Changes to a minibinder against ribosomal protein uL24

The target is bacterial large ribosomal subunit protein uL24.

Target sequence: MASGLRLRKGDEVVVIAGKDRGKRGRVQEVHPRERTVIVAGVNISKRHTKPNPTKNQKGGIVEQPRPLSIGKVMVVCPHCGQPTRVAHRIEDAVKERVCKNCGEAIVVEEST

Starting binder sequence: SNRRLRRRLRRILRDYREAVERGEESEFPLFMMAMGRIEEAAKEHGYERLLERVIDEMPADFDSFYEFLRLLVERVIRAL

In silico complex, binder last:
Amino acid sequence: MASGLRLRKGDEVVVIAGKDRGKRGRVQEVHPRERTVIVAGVNISKRHTKPNPTKNQKGGIVEQPRPLSIGKVMVVCPHCGQPTRVAHRIEDAVKERVCKNCGEAIVVEEST
Amino acid sequence: SNRRLRRRLRRILRDYREAVERGEESEFPLFMMAMGRIEEAAKEHGYERLLERVIDEMPADFDSFYEFLRLLVERVIRAL
């Protein structure tokens, strides 16, 4: 079954391959079926926006991040600051992501 | 040629391992340098799309940066 659960919305990641290699960003979306993620500031394409008078939008050119393969990114541990593999562990009946480099839990505060 | 690309990829992997063993730099910058060299080699030999497909299919679970590079090189070489 899909392994996209290694990445969560709000994670900091670094791109390890492709033309955006070396860029960092926050995960905006995870698409487990497609094995892709959307990362802020990475894999950007230009889109023309439609005017939206209800929101006072005039239209124009916006930059949108496009889906990026999960194989092209690694999580940056917020505790040790290193790009790392993620393990899963059950602690006190709670499934946690753990940094394989430093052993600390990888926590994202976006959920609340 | 494919033979030259195979030899170059193996050299990149060996250079990475030796640099890590010297211990003078953090492993991640060395890993990123190795990735860049692999991508450049594939591009120069006309295999940029092949490399992209191999990367897209890489498992997400690795023991180390070295193991990722070793598997990547191995899969590219096999696909040539």
């Amino acid at each position: 079954m899909a392994s996209g659960l290694r990445l969560r919305k709000g994670d900091e990641v670094v791109v390890i391959a492709g033309k955006d290699r070396g860029k960092r960003g926050r995960v905006q979306e995870v698409h487990p079926r497609e094995r892709t993620v959307i990362v802020a500031g990475v894999n950007i394409s230009k889109r023309h926006t439609k005017p939206n008078p209800t929101k006072n939008q005039k239209g124009g050119i916006v930059e949108q991040p496009r889906p990026l393969s999960i194989g092209k990114v690694m999580v940056v541990c917020p505790h040790c600051g290193q790009p790392t593999r993620v393990a899963h562990r059950i602690e006190d009946a709670v499934k946690e992501r753990v940094c394989k480099n430093c052993g600390e839990a990888i926590v994202v505060e976006e959920s609340t | 040629s494919n033979r030259r690309l195979r030899r170059r990829l193996r050299r990149i992997l060996r250079d990475y391992r030796e640099a890590v063993e010297r211990g003078e730099e953090s492993e991640f910058p060395l890993f990123m340098m190795a990735m860049g060299r692999i991508e450049e080699a594939a591009k120069e030999h006309g295999y940029e799309r092949l490399l992209e497909r191999v990367i897209d299919e890489m498992p997400a679970d690795f023991d180390s940066f070295y193991e990722f590079l070793r598997l990547l090189v191995e899969r590219v070489i096999r696909a040539l």

All structures and binding effects here are model predictions, and experiments might show otherwise.

Step 1. For the binder carrying Leu30Ala and Ile55Val, predicted association is on par with the parent sequence, here the starting binder. Position 30 has no steady target contact before or after. In helix 3, Ile55 rests against target Ala17 and Lys72, while the shorter valine keeps only Ala17, at no evident cost. Neither change is kept.

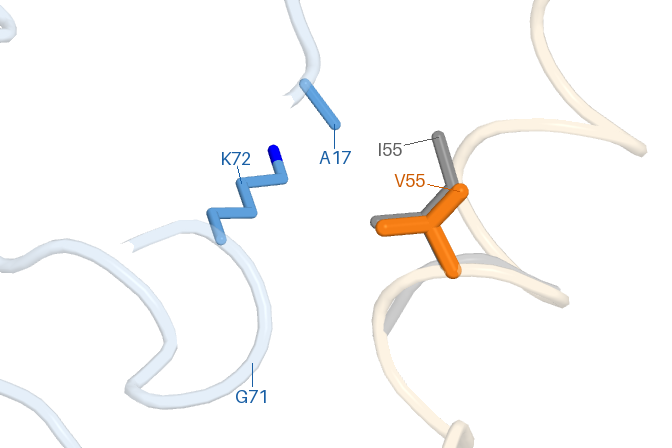
Ile55Val near target Ala17, Gly71 and Lys72, with the old side chain gray, the new one orange and target residues blue. In every panel, a dashed line is a polar contact in that particular model; a bond that most other predictions lack is treated as absent in the text.

Step 2. The Met35Ala, Asp63Glu and Phe65Tyr variant is expected to bind more weakly than the parent sequence and is dropped. Trimming Met35 in helix 2 removes its packing against target Ala17. Loop position 63 trades a glancing contact with target Arg85 for one with Lys100. Tyr65 in helix 4 stays on target Met74 and adds a hydrogen bond to the Pro83 backbone, which apparently cannot offset the costs.

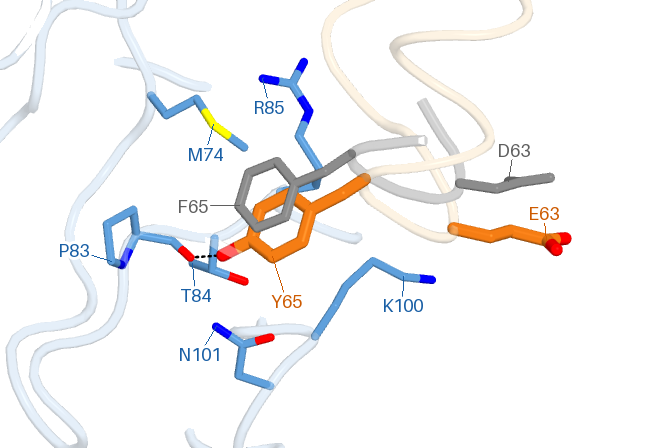
Phe65Tyr and Asp63Glu with target Met74, Pro83, Arg85 and Lys100.

Step 3. Met35Arg, Gly36Ile and Phe65Tyr have a strongly unfavorable predicted effect on binding and are discarded. The variant cannot be placed reliably on the target, so its contacts are unknown. In the parent, Met35 lies on target Ala17 and Gly36 grazes target Arg21, so added positive charge and bulk may fit poorly beside that arginine.

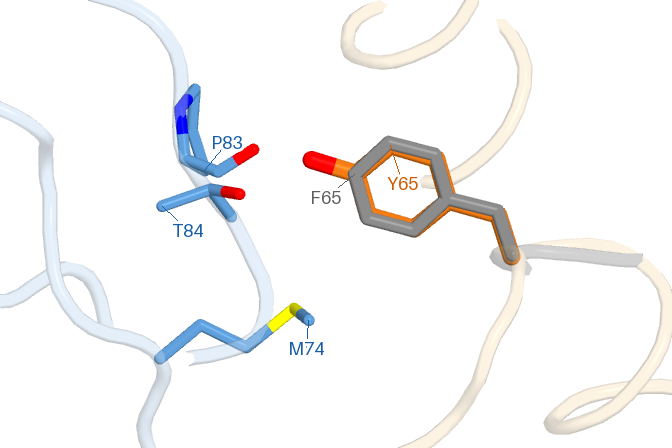
Phe65Tyr laid onto the parent's pose, with target Met74, Pro83 and Thr84.

Step 4. With Phe28Ile, Phe31Leu and Ala60Gly, modelled engagement of the target wanes, and the parent sequence stays. Phe28 in helix 2 spans target Val14, Ile16 and Pro83, but isoleucine retains only Pro83. Phe31 sits against target Ile16, which leucine merely brushes. Loop position 60 remains peripheral. Poorer coverage of this nonpolar patch is the likely cost.

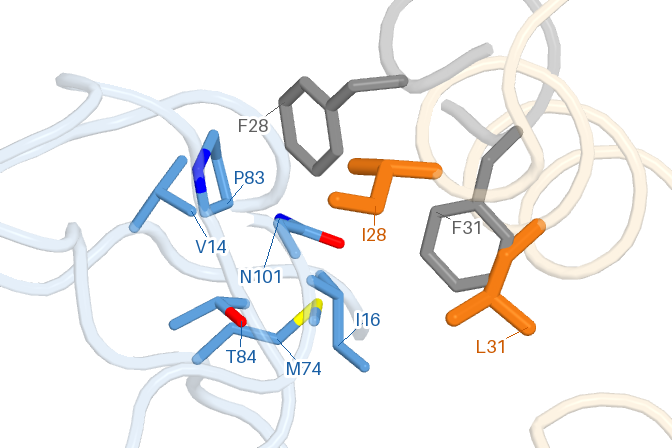
Phe28Ile and Phe31Leu with target Val14, Ile16, Met74 and Pro83.

Step 5. The variant with Met32Trp, Asp61Glu and Phe65Asn gives a gain in predicted affinity and becomes the parent sequence. Trp32 in helix 2 keeps methionine's contacts with target Ile16 and Arg21, reaches Gly22, and adds a backbone hydrogen bond to Arg21. Loop residue 61 leaves its salt bridge with target Arg85 to lie against Arg6. Asn65 gives up packing on target Met74 and hydrogen-bonds to Arg85.

Meanwhile, binder Phe31 picks up target Met74, and the Asp63 backbone bonds to target Lys100. The interface seems to redistribute its work, and no single change can take the credit.

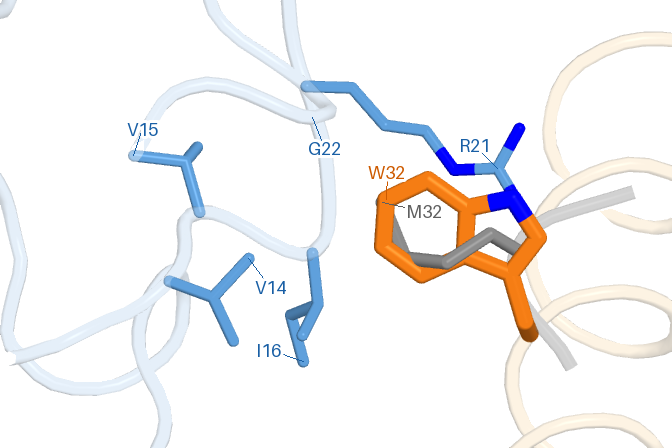
Met32Trp with target Ile16, Arg21 and Gly22.

Step 6. For the binder carrying Trp32Lys, Ala60Gly and Glu61Asn, computed association is heavily disfavored relative to the parent sequence, which is retained. No dependable bound structure emerges. Lysine would replace a broad ring with a positive charge beside target Arg21. Glycine may loosen the backbone that bonds to target Arg6, and asparagine removes a negative charge near that same residue.

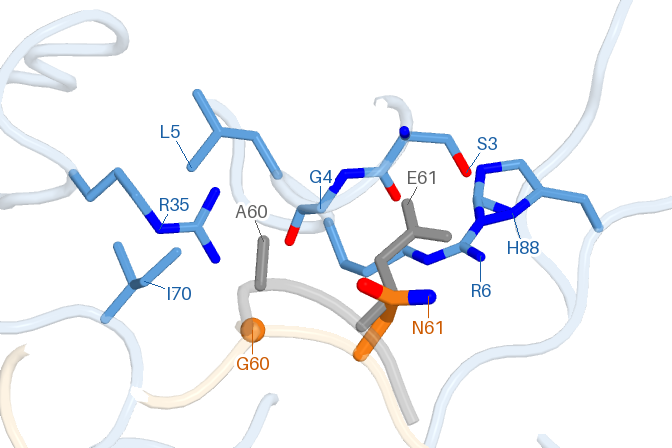
Ala60Gly and Glu61Asn with target Leu5, Arg6, Arg35 and Ile70.

Step 7. The Trp32Met and Phe68Arg variant is expected to bind about as well as the parent sequence and is not adopted. Met32 keeps target Ile16 and Arg21 but loses Gly22 and the backbone bond. Arg68 in helix 4 holds target Ile16 but not Arg85. Binder Asn65 also lets go of target Arg85, while the Asp63 backbone bonds to it and binder Phe28 regains target Val14 and Ile16. These shifts may cancel out.

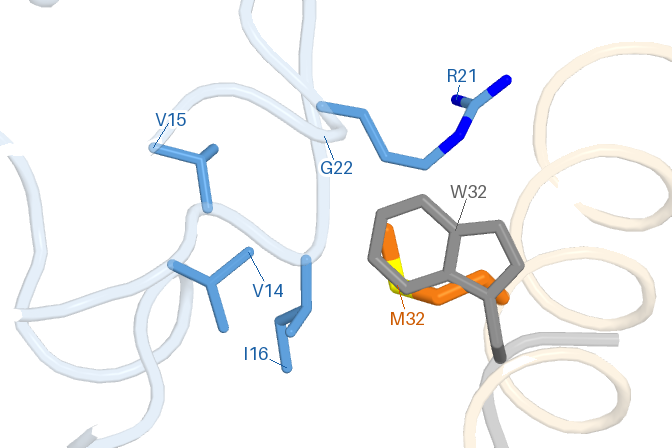
Trp32Met with target Val14, Ile16, Arg21 and Gly22.

Step 8. Phe28Glu, Glu52Val and Asn65Tyr are predicted to be very unfavorable for binding and are set aside. The bound arrangement is uncertain, but the parent's contacts suggest reasons. A charge replaces the ring lying on target Met74 and Pro83, valine cannot form the salt bridge from helix 3 to target Lys72, and tyrosine may not reproduce asparagine's hydrogen bond to target Arg85.

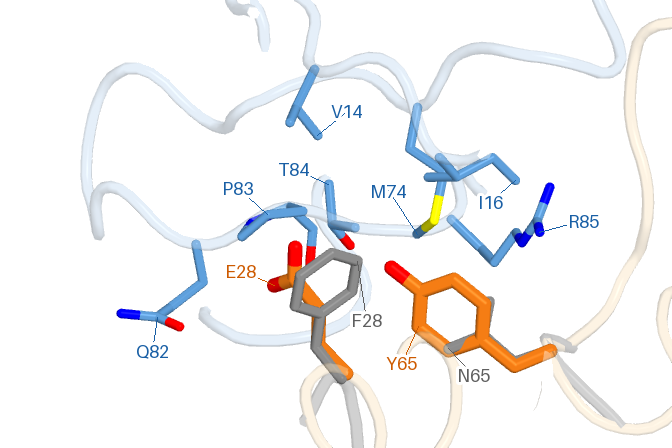
Phe28Glu and Asn65Tyr overlaid on the parent's pose, with target Met74, Pro83 and Arg85.

Step 9. The variant with Met33Asp, Ile55His and Ala60Met shows a large loss in predicted affinity and is dropped. It has no trustworthy placement. Histidine may fit poorly where Ile55 meets target Gly71 and Lys72. Met33 has no steady target contact, so contacts cannot explain any effect there, and the part played by methionine beside target Arg6 is unclear.

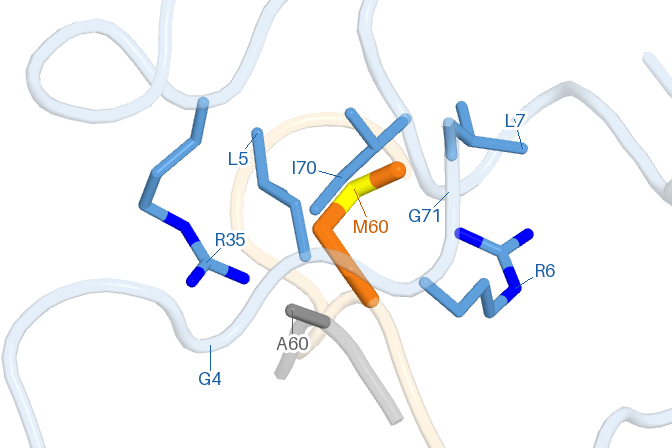
Ala60Met laid onto the parent's pose, with target Arg6, Arg35 and Ile70.

Step 10. With Phe31Trp, Glu52Arg and Asp56Gly, predicted affinity falls sharply, and the parent sequence stands. No convincing complex is modelled. Binder Glu52 and Asp56 both form salt bridges with target Lys72 in the parent, so reversing one charge and deleting the other probably hurts. Tryptophan may also crowd the spot where Phe31 meets target Ile16 and Met74.

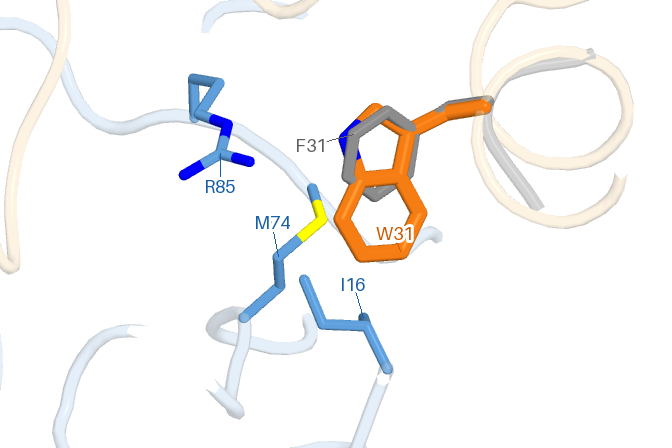
Phe31Trp overlaid on the parent's pose, with target Ile16, Met74 and Arg85.

Step 11. For the binder carrying Gly36Ala and Glu61Lys, predicted association is strongly disfavored, and neither change is kept. The new contacts cannot be read reliably. Glu61 lies against target Arg6, where a lysine could be repelled, though the methyl group added near target Arg21 may contribute too.

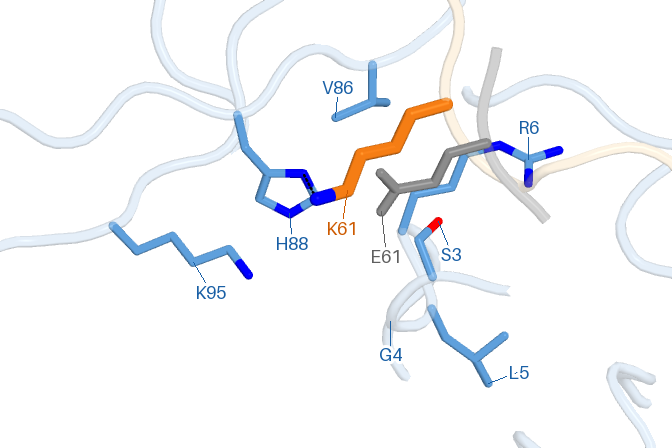
Glu61Lys with target Leu5, Arg6, His88 and Lys95.

Step 12. The Phe68Tyr and Leu71Phe variant is expected to bind more strongly than the parent sequence and replaces it. Tyr68 preserves the ring's packing against target Ile16 and Arg85 and adds a hydrogen bond to the backbone of target Gly71. That bond is a plausible source of the gain. Binder position 71, also in helix 4, has no steady target contact in either form, but could act through the fold.

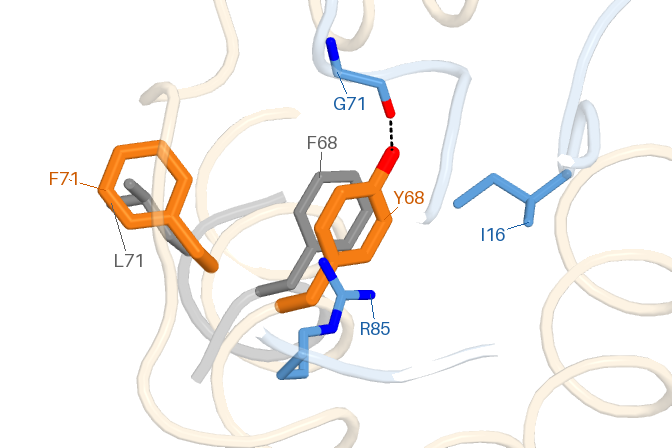
Phe68Tyr and Leu71Phe with target Ile16, Gly71 and Arg85.

Step 13. Glu39Asp and Asp63Phe have an unfavorable computed effect on binding and are not kept. Glu39 in helix 2 rests on target Ala17 and hydrogen-bonds to the Gly18 backbone. Aspartate, a carbon shorter, does neither, which suggests that reach matters here. Position 63 keeps its bond to target Lys100, made through the binder's backbone.

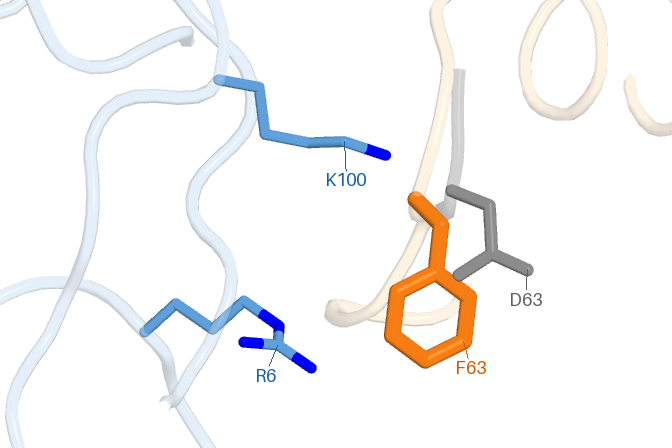
Asp63Phe with target Arg6 and Lys100.

Step 14. With Phe28Ile and Phe31Glu, modelled engagement of the target drops steeply, so the parent sequence stays. The variant finds no well-defined bound position. The parent's rings cover target Ile16, Met74 and Pro83, and shrinking one while turning the other into a carboxylate probably leaves that nonpolar surface poorly matched.

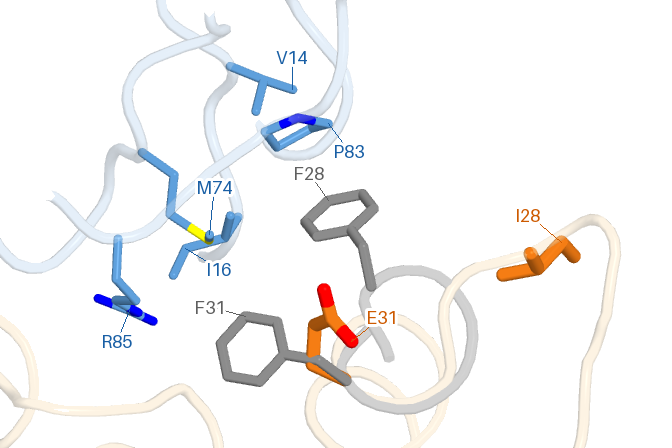
Phe28Ile and Phe31Glu laid onto the parent's pose, with target Ile16, Met74 and Pro83.

Step 15. The variant with Trp32Met and Ala60Glu gives parity in predicted affinity and is not carried forward. Met32 again loses target Gly22 and the backbone bond to Arg21. Glu60 keeps alanine's contacts with target Arg6 and Ile70 and adds a salt bridge to Arg35. Binder Glu39 pairs with target Arg21, and Phe28 gains target Val14 and Ile16, while binder Ile55 and Glu61 lose their packing on target Lys72 and Arg6, respectively. Gains and losses appear to balance.

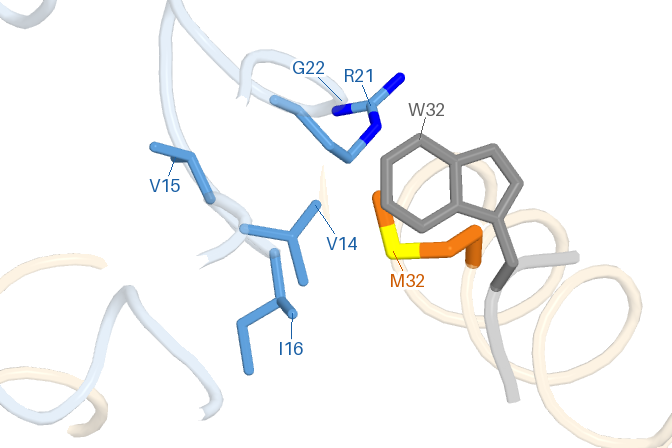
Trp32Met beside target Val14, Ile16, Arg21 and Gly22.

Step 16. For the binder carrying Glu61Gln and Asn65Arg, computed association is far less favorable than for the parent sequence, which remains in place. The variant's orientation is unresolved. In the parent, Glu61 lies on target Arg6 and hydrogen-bonds to His88, while Asn65 bonds to target Arg85. Removing an acid and adding a base probably suits this positive region badly.

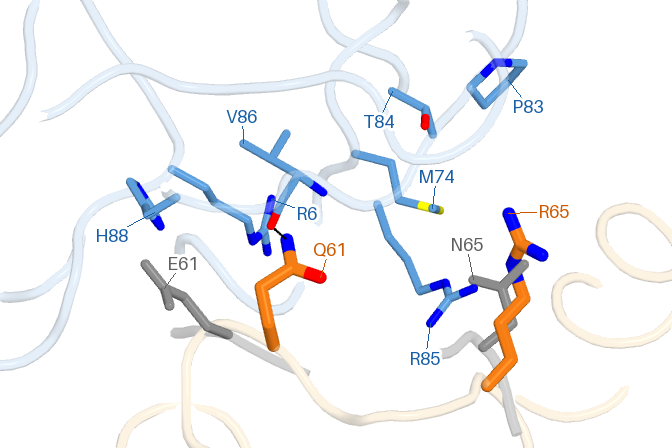
Glu61Gln and Asn65Arg with target Arg6, Arg85 and His88.

Step 17. The Glu21Ala and Ala60Arg variant is expected to bind more strongly and becomes the parent sequence. Binder position 21, in helix 1, has no steady target contact either way. Arg60 loses alanine's backbone bond to target Arg6 and only skims Arg35 and Ile70, so the changed residues' own contacts do not explain the gain. Nearby, the Ile55 backbone bonds to target Ser69, Met58 meets target Gly71, and Glu61 meets target Leu5. The loop may have settled into a better fit.

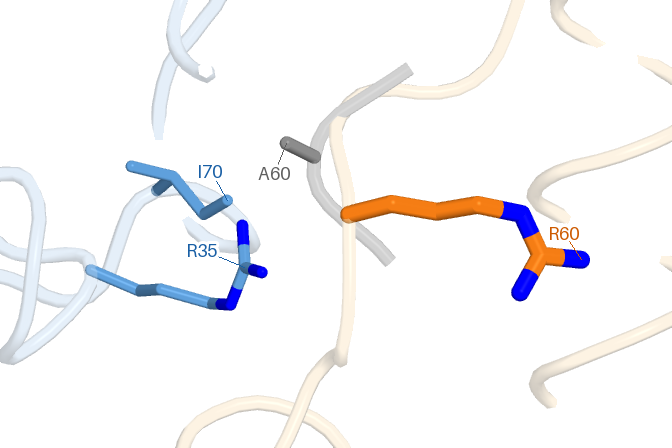
Ala60Arg with target Arg35 and Ile70.

Step 18. Pro29Glu and Trp32Met have an unfavorable predicted effect on binding and are dropped. Position 29 in helix 2 makes no lasting target contact, and Met32 again gives up target Gly22 and the backbone bond. Binder Phe28, Met35 and Glu39 gain contacts with target Val14, Ala17 and Arg21, respectively. However, Ile55 loses target Ser69 and Gly71, and Glu61 loses a hydrogen bond to the target Leu7 backbone. Since Trp32Met appears in neutral combinations earlier, removing the proline may share responsibility.

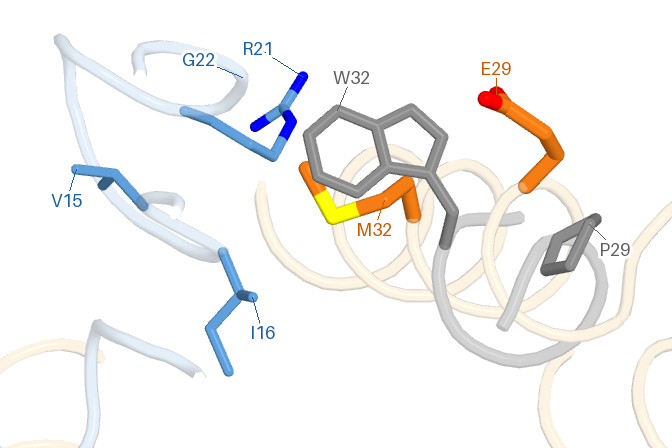
Trp32Met and Pro29Glu with target Ile16, Arg21 and Gly22.

The best design is the one from step 17, carrying Glu21Ala, Met32Trp, Ala60Arg, Asp61Glu, Phe65Asn, Phe68Tyr and Leu71Phe. Its predicted binding is far better than that of the starting binder, and its interface is modelled with confidence.

Final sequence: SNRRLRRRLRRILRDYREAVARGEESEFPLFWMAMGRIEEAAKEHGYERLLERVIDEMPREFDSNYEYLRFLVERVIRAL

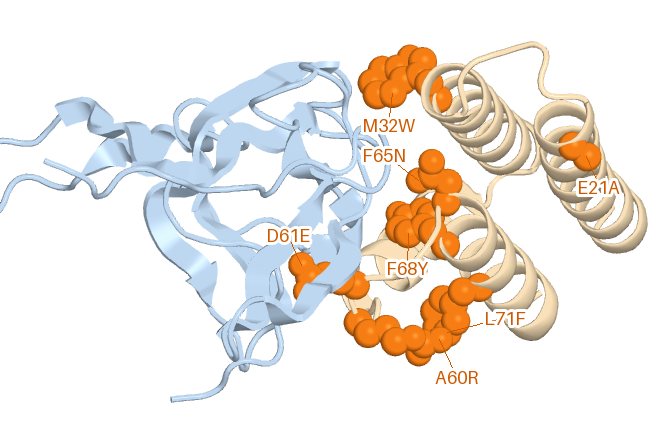
The whole final complex, with the target pale blue, the binder pale orange and side chains that differ from the start as orange spheres.

Against this target, the predictions favor an aromatic center surrounded by acidic and polar groups, although each preference is inferred from changes made in combination. Binder Phe28 and Phe31 cover target Ile16, Met74 and Pro83. Trp32 extends that cover to target Arg21 and Gly22, with methionine adequate in some backgrounds. Tyr68 combines ring packing with a hydrogen bond to the target Gly71 backbone.

Around this center, the predictions favor binder Glu52 and Asp56 facing target Lys72, a branched nonpolar residue at 55, and a glutamate at 39 long enough to reach target Gly18. They also favor acids at 61 and 63 near target Arg6, and a small polar asparagine at 65 for target Arg85. Position 60 accepts either charge.

Predicted binding suffers in variants that shrink or charge the rings at binder positions 28 and 31, shorten Glu39, remove the acid at 61, or put tyrosine at 65. It also falls in those with positive charge at 32, 35, 52, 61 or 65, so these are the changes to avoid on a surface already rich in arginine and lysine.